The target is a bacterial DUF664 domain-containing protein: MTVADLRDQLQYNRWANHCILDCAAQLDAEQLSRDLSGSFPSIRDTLVHIAWAEWLWLERWQGGSPQETWDPAEFPTLKLLRERLAAVEEAQQRFVQGLEEGAGDERIRYRNLQGEEWGYRLREMILHMVVHSAYHRGQATTMLRQLGMVPPVTDYLVYRDAVAGYHESE

The starting binder is a nanobody, numbered sequentially along its chain: DVQLQASGGGSVQAGGSLRLSCVASQNITMFQAMGWYRQVPGSQRERVALIYSIYTIYAGSVEGRFTISRDNAKNSIYLQMNNLKPEDSAVYYCRAFRGGNYWGQGTQVTVSS

Predicted starting complex, target first:
């Protein structure tokens, strides 16, 4: 993957997250926190996990090893979560815009939450974050349907049609 | 069935301004993207500006001169076009996307030297 490919993946990820968040904005506070017996019990827990993991990986891309987690109780509204995520997304954009050709092949080391050291190529770490968010958006989509919403499709090729490379051929 | 009504085109001198409007027949918060595209005869339609959530995307040739905005209460998007140049002359189309494309009727913009 080139640096241009990595920038496109981050643009996809941002679009997909906000498609889900726009759908979730129709929910009231009880629905946001309702226990649906997921891996993260509620849709709020799931969305907070997505945003926290994106922040965590951003810190790791930059050579950090933060040890904190985010408490879903600190996000009683989607507005607060959107504000925190927007700050993460702005920093992701700044980081990827500053990448030089070949930066994706640089190995970065970090310490995980268990204190274990790991090392991966930057392009693998960026791709991992994007895939991880897509994984949990699948869980969020199911929860939105269980709550009576009609969530949008966030497949990569739908993103390409919507945002990144639309052609009139339809 | 979604319908988009575009308006605000016209003729202006170079350096002038125009504001395009697009009104949707349905709640625009359901769309995964909305935007403005333009076409010159003999060329393919090109993206001018796009909006989704709080994010906007512009063609490089219009960045800093054009501003896309959204008004959910009026089910509308707008394109404020400032410092217009002859090369901005085209038919402008409003677009909405959700699982497929919805296009408005074109509105002609003509910029004289």
């Amino acid at each position: 993957m080139t640096v241009a490919d990595l920038r496109d993946q981050l643009q996809y990820n941002r679009w997909a997250n906000h498609c889900i968040l726009d759908c979730a904005a129709q929910l009231d506070a009880e629905q946001l926190s309702r226990d649906l017996s997921g891996s993260f019990p509620s849709i709020r827990d799931t969305l907070v996990h997505i945003a926290w993991a994106e922040w965590l990986w951003l810190e790791r891309w930059q050579g950090g090893s933060p040890q904190e987690t985010w408490d879903p109780a600190e996000f009683p509204t989607l507005k607060l979560l959107r504000e925190r995520l927007a700050a993460v997304e702005e920093a992701q954009q700044r980081f990827v815009q500053g990448l030089e050709e070949g930066a994706g092949d640089e190995r970065i080391r970090y310490r995980n939450l268990q204190g274990e050291e790991w090392g991966y190529r930057l392009r693998e770490m960026i791709l991992h974050m994007v895939v991880h968010s897509a994984y949990h958006r699948g869980q969020a989509t199911t929860m939105l349907r269980q709550l009576g919403m009609v969530p949008p499709v966030t497949d990569y090729l739908v993103y390409r049609d919507a945002v990144a490379g639309y052609h009139e051929s339809e | 069935d979604v319908q988009l009504q575009a308006s605000g085109g016209g003729s202006v001198q170079a350096g002038g301004s125009l504001r395009l409007s697009c009104v949707a027949s349905q709640n625009i918060t359901m769309f995964q993207a909305m935007g403005w595209y333009r076409q010159v005869p003999g060329s393919q339609r090109e993206r001018v500006a796009l909006i989704y959530s709080i994010y906007t995307i512009y063609a490089g040739s219009v960045e800093g001169r054009f501003t896309i905005s959204r008004d959910n209460a009026k089910n509308s998007i707008y394109l404020q076009m400032n410092n217009l140049k002859p090369e901005d002359s085209a038919v402008y189309y409003c677009r909405a996307f959700r699982g497929g494309n919805y296009w408005g009727q074109g509105t002609q913009v003509t910029v004289s030297s």

The site centers on target helices around Arg14, Trp15 and His18 and from Val158 to Val163, with neighboring loops. The binder's CDR2 meets the first patch and Val163, CDR3 lies along the second and the loop at Val150, and CDR1 residue Gln32 packs against the target's Trp15, Cys19 and Pro152.

All structures and binding changes here are computed, with none measured in the lab. Each round mutates the baseline, the best binder so far.

## Round 1: positions 33, 55 and 98

Leucine in place of Ala33, phenylalanine in place of Tyr55 and glutamine in place of Arg98 are predicted to strongly disfavor binding. In the baseline, Ala33 packs against the target's Ala162, Tyr55 hydrogen-bonds to its Glu89, and Arg98 to its Val150 backbone. The mutant has no reliable placement, so its contacts cannot explain the loss.

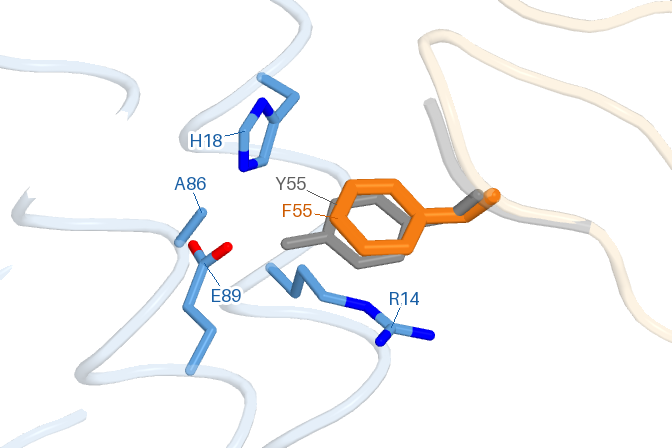
Phenylalanine in place of Tyr55 near target Arg14, His18 and Glu89, with the old side chain gray, the new orange and target residues blue. Throughout, dashed lines are the polar contacts of just the one model drawn; the text goes by what most predictions agree on, which may be fewer bonds.

## Round 2: positions 55 and 98

For aspartate in place of both Tyr55 and Arg98, the computed call is very unfavorable. Asp55 forms a salt bridge with the target's Arg14 and a hydrogen bond to Gln11, but gives up the tyrosine's packing and its bond to Glu89. Asp98 finds no stable partner, and the binder shifts. A new charge pair apparently cannot repay these losses.

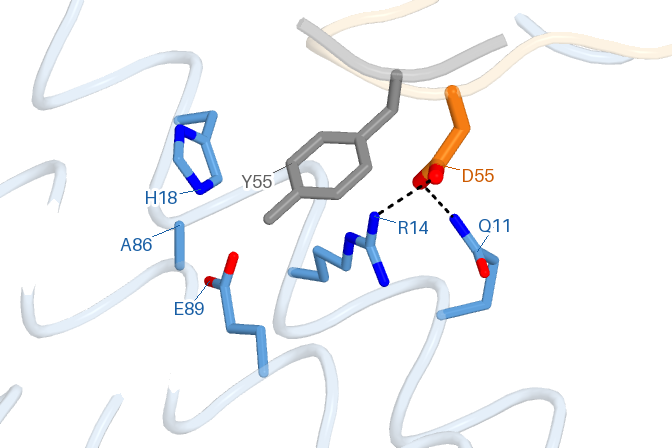
Aspartate in place of Tyr55, with target Gln11, Arg14, His18 and Glu89.

## Round 3: positions 50, 55 and 101

With tyrosine in place of Leu50, asparagine in place of Tyr55 and histidine in place of Asn101, predicted binding deteriorates sharply. Baseline Leu50 makes a nonpolar contact with the target's Val163, while Asn101 has no lasting contact. Crowding at 50 or losing the ring at 55 could matter, but no dependable pose emerges.

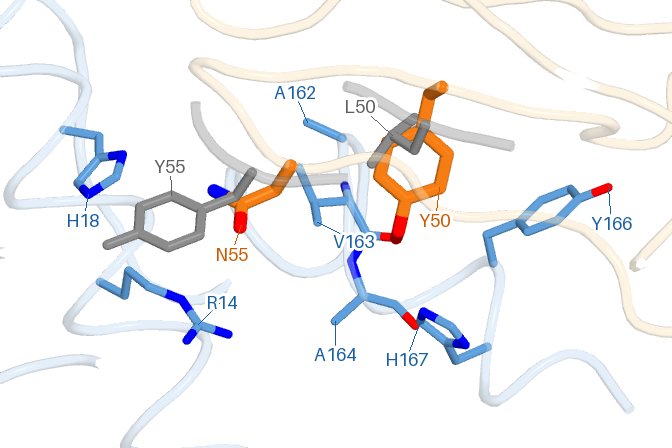
Asparagine in place of Tyr55 and tyrosine in place of Leu50, with target Arg14, His18 and Val163.

## Round 4: positions 50, 53 and 95

Isoleucine in place of Leu50, asparagine in place of Ser53 and leucine in place of Arg95 bring a large predicted loss of affinity. Ser53 hydrogen-bonds to the target's His18, and Arg95 to the backbone of its Asp161 and Ala162. Leucine's side chain cannot make such bonds, a plausible cost, though the mutant's position is uncertain.

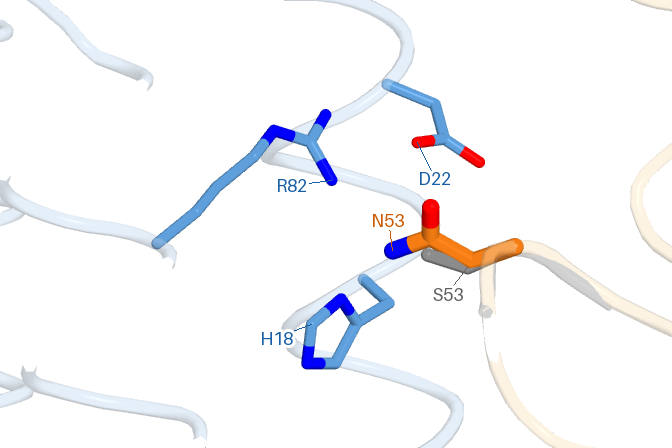
Asparagine in place of Ser53, overlaid on the baseline pose, near target His18 and Asp22.

## Round 5: positions 95 and 101

The form with phenylalanine in place of Arg95 and serine in place of Asn101 is predicted to grip less tightly. Phe95 only grazes the target's Asp161 and Ala162, and binder Tyr52 loses its packing on target Val163. Position 101 stays uninvolved, which suggests the missing arginine hydrogen bonds are the main cost.

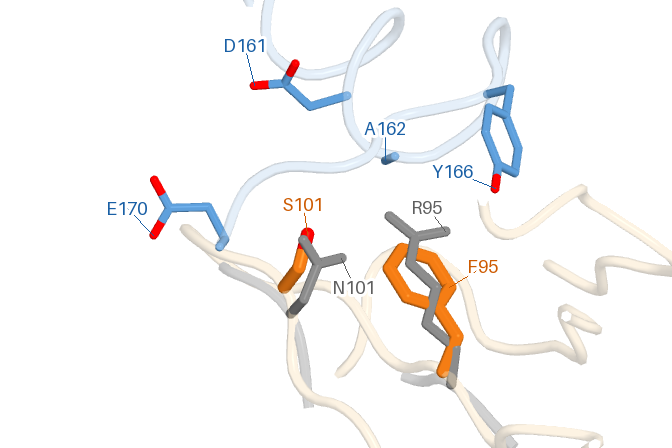
Phenylalanine in place of Arg95 and serine in place of Asn101, with target Asp161, Ala162 and Tyr166.

## Round 6: positions 52, 53 and 55

Isoleucine in place of Tyr52, lysine in place of Ser53 and phenylalanine in place of Tyr55 are predicted to favor binding, and all three enter the baseline.

The binder shifts. Lys53 lays its long chain against the target's Trp15, His18 and Cys19 and forms a salt bridge with Asp22, beyond the serine's reach. Ile52 keeps only the contact with target Val163, and Phe55 packs on target Gln11 and Arg14. The original side chains' hydrogen bonds all disappear, so the new packing and charge pair may outweigh them, though the credit cannot be divided. Phe55 also appeared in round 1, so a mutation's company matters.

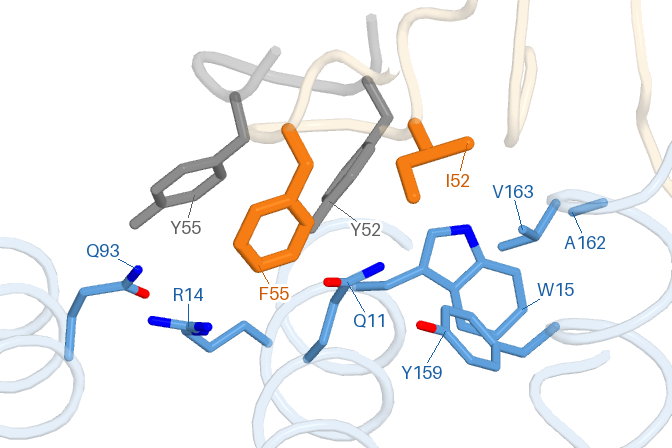
Phenylalanine in place of Tyr55 and isoleucine in place of Tyr52, with target Gln11, Arg14, Trp15 and Val163.

## Round 7: positions 54 and 97

For leucine in place of Ile54 and tyrosine in place of Phe97, the computed verdict is strongly unfavorable. Ile54 rests on the target's Arg14 and His18, and Phe97 on its Val158, Asp161 and Ala162. Both mutations look conservative, yet no trustworthy pose results, and the cause stays unresolved.

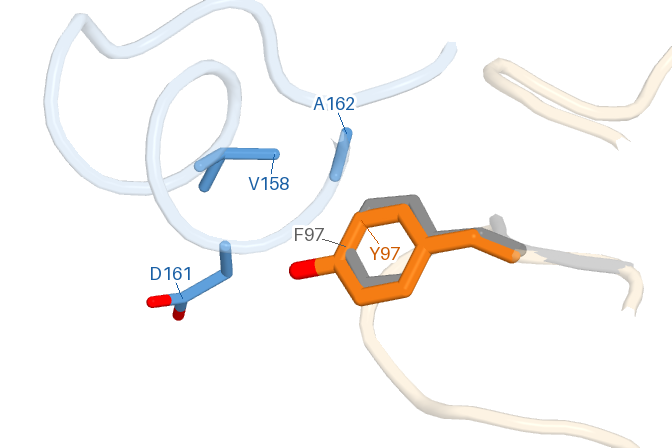
Tyrosine in place of Phe97, with target Val158, Asp161 and Ala162.

## Round 8: positions 50 and 98

With proline in place of Leu50 and glycine in place of Arg98, predicted binding falls steeply. Glycine has no side chain to reproduce Arg98's bond to target Val150 or its packing on Pro152, and proline may distort the strand leading into CDR2. Without a settled pose, both remain inferences.

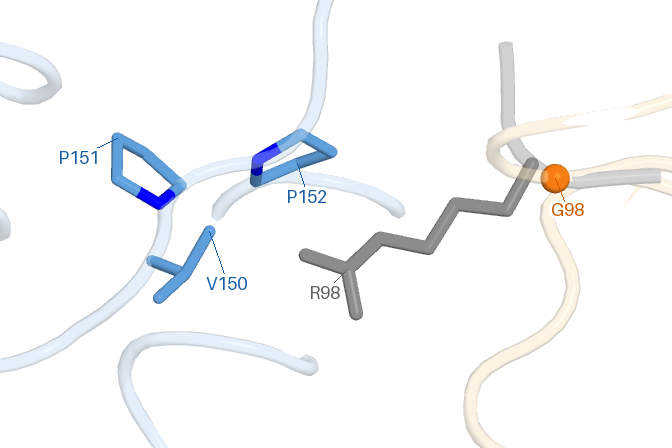
Glycine in place of Arg98, with target Val150, Pro151 and Pro152.

## Round 9: positions 53 and 98

Tyrosine in place of Lys53 and proline in place of Arg98 give a large predicted drop in affinity. The mutant cannot be placed reliably, but it lacks both the positive charge that pairs with target Asp22 and the donor that reaches the target's Val150 backbone.

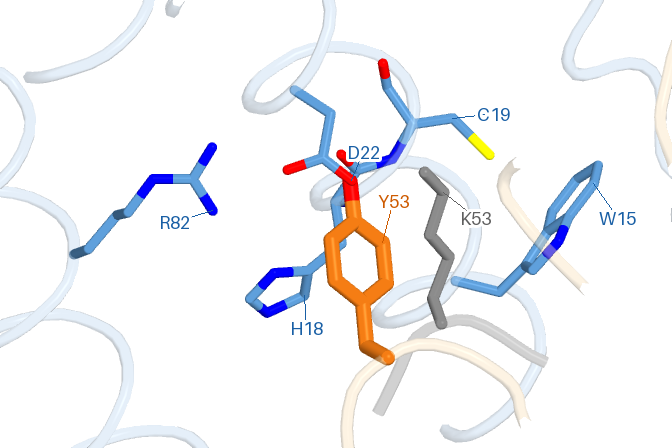
Tyrosine in place of Lys53, overlaid on the baseline pose, with target Trp15, His18, Cys19 and Asp22.

## Round 10: positions 50 and 97

The binder with glycine in place of Leu50 and tyrosine in place of Phe97 is expected to grip far less tightly. Glycine removes a side chain covering target Val163, and tyrosine adds a hydroxyl to the ring beside target Val158. Either could hurt; the arrangement is too uncertain to tell.

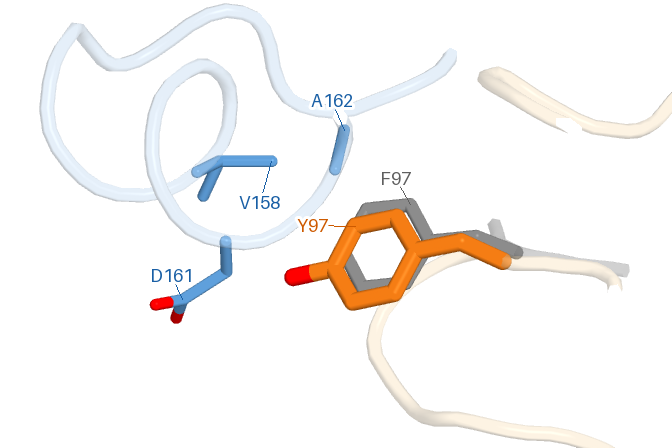
Tyrosine in place of Phe97, beside target Val158, Asp161 and Ala162.

## Round 11: positions 95, 97 and 101

Leucine in place of Arg95, aspartate in place of Phe97 and tyrosine in place of Asn101 are predicted to heavily disfavor binding. Asn101 only brushes target Gly165, whereas the other two engage the helix. No clear pose emerges, but Arg95's donors are gone and Asp97 could repel the target's Asp161.

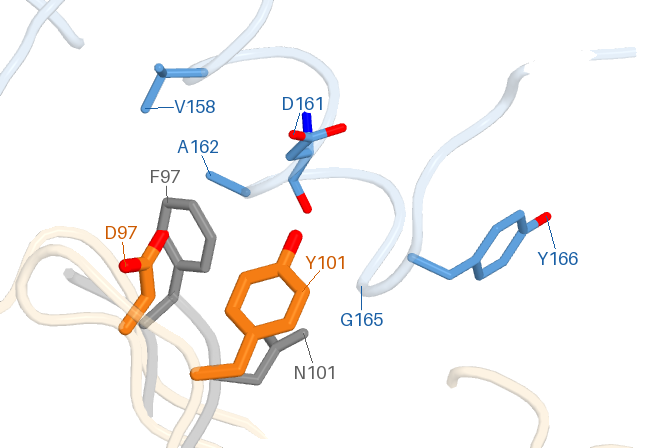
Tyrosine in place of Asn101 and aspartate in place of Phe97, overlaid on the baseline pose, with target Val158, Asp161 and Gly165.

## Round 12: positions 29, 50 and 54

For asparagine in place of Thr29, tryptophan in place of Leu50 and histidine in place of Ile54, the computed call is very unfavorable. Thr29 hardly reaches target Asp22, so the disturbed packing at 50 and 54 is the likelier cause, although the mutant's contacts are unknown.

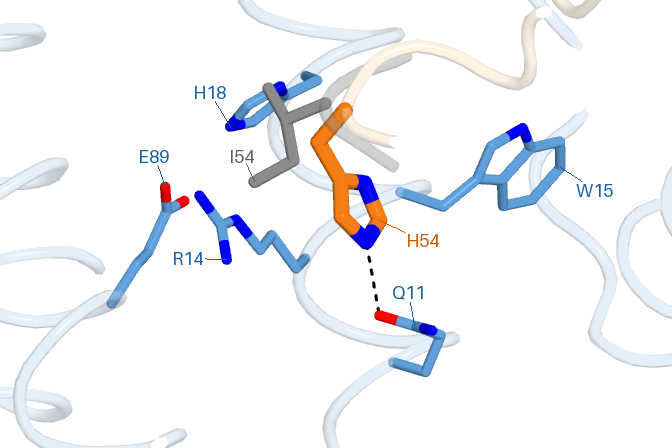
Histidine in place of Ile54, with target Arg14, Trp15 and His18.

## Round 13: positions 97 and 98

With proline in place of Phe97 and lysine in place of Arg98, predicted binding deteriorates greatly, leaving no credible pose. Lysine keeps the charge, but that does not rescue a loop missing the ring that packs on target Val158, Asp161 and Ala162.

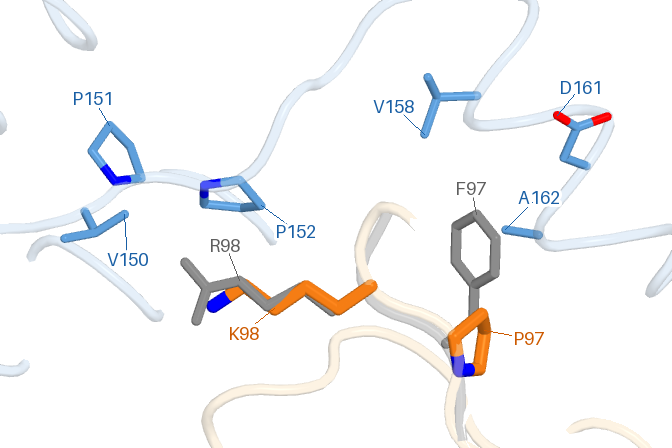
Proline in place of Phe97 and lysine in place of Arg98, overlaid on the baseline pose, with target Val150, Pro152, Val158 and Asp161.

## Round 14: positions 54 and 55

Proline in place of Ile54 and tyrosine in place of Phe55 bring a predicted loss of affinity. Both keep their packing partners, Tyr55 adds a hydrogen bond to target Arg14, and binder Ile52 gains contacts. Binder Lys53 loses target Trp15, but the contacts do not clearly explain the decline.

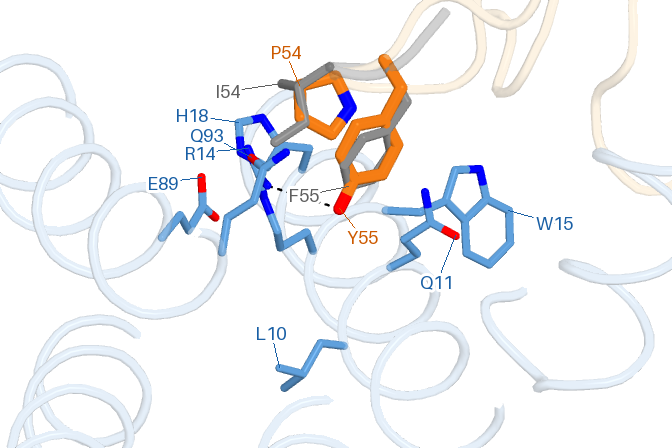
Tyrosine in place of Phe55 and proline in place of Ile54, with target Gln11, Arg14, Trp15 and His18.

## Round 15: positions 54, 55 and 97

The form with glycine in place of Ile54 and Phe97, and isoleucine in place of Phe55, is modelled to grip much less tightly. Its placement is unresolved. The glycines strip packing surface from both target helices and may loosen the binder's loops.

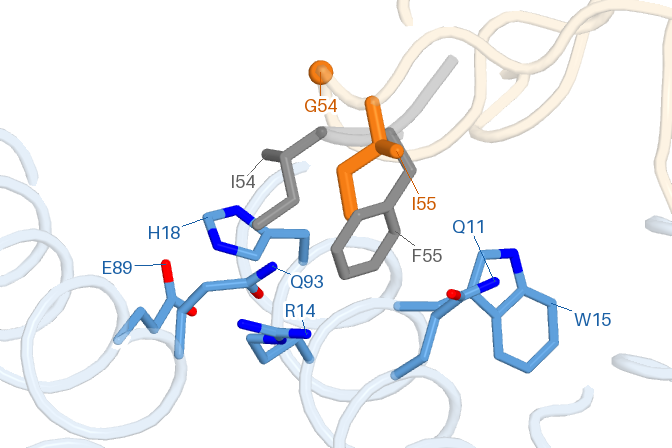
Isoleucine in place of Phe55 and glycine in place of Ile54, overlaid on the baseline pose, with target Gln11, Arg14 and His18.

## Round 16: positions 52 and 57

Proline in place of Ile52 and leucine in place of Ile57 are predicted to favor binding, and both are kept. Pro52 preserves the contact with target Val163, and Leu57 packs against that valine, which Ile57 only skimmed. In the binder's framework, Tyr37 gains a hydrogen bond to the target's Ala164 backbone and packs on its His167, while Gln39 bonds to target Ser169.

Binder Phe55 loses target Arg14, and Tyr37 and Arg95 lose target Gly165. Fuller coverage of Val163 and of the target's tail may outweigh this, but neither mutation is tested alone.

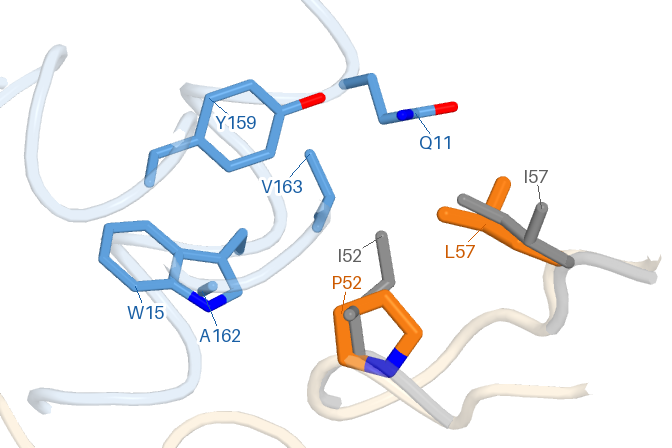
Proline in place of Ile52 and leucine in place of Ile57, with target Trp15, Tyr159 and Val163.

## What the target wants

The best design carries Pro52, Lys53, Phe55 and Leu57, and is predicted to bind far better than the start, with a well-defined modelled interface: DVQLQASGGGSVQAGGSLRLSCVASQNITMFQAMGWYRQVPGSQRERVALIPKIFTLYAGSVEGRFTISRDNAKNSIYLQMNNLKPEDSAVYYCRAFRGGNYWGQGTQVTVSS

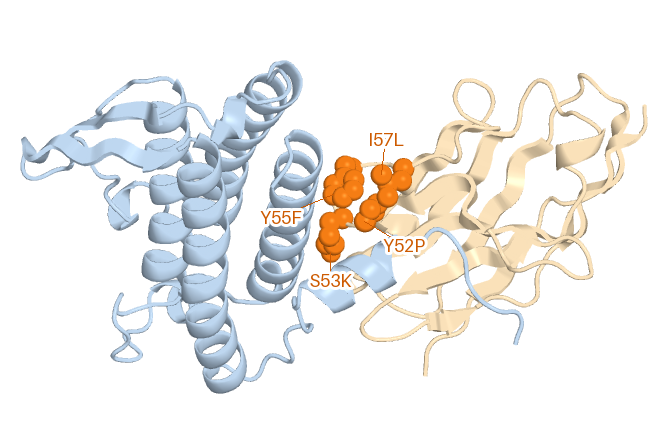
The final complex, with the target pale blue, the binder pale orange and side chains that differ from the start as orange spheres.

The predictions favor a nonpolar cluster of binder Leu50, Pro52 and Leu57 around target Val163, and a long, positive side chain at 53 that crosses target Trp15 and His18 to reach Asp22. Ile54 and Phe55 supply neighboring packing. In CDR3, they favor arginines at 95 and 98 for bonding to the target's backbone, with phenylalanine at 97. Binder Gln32 holds target Trp15, while framework residues, including Tyr37, Gln39 and positions 44 to 47, engage the target from Val163 to Ser169.

Every variant altering Leu50, Ile54, Arg95, Phe97 or Arg98 fares worse, though always alongside other mutations. The predictions therefore favor keeping these residues, and avoid rewarding a new salt bridge or hydrogen bond that comes at the expense of established packing.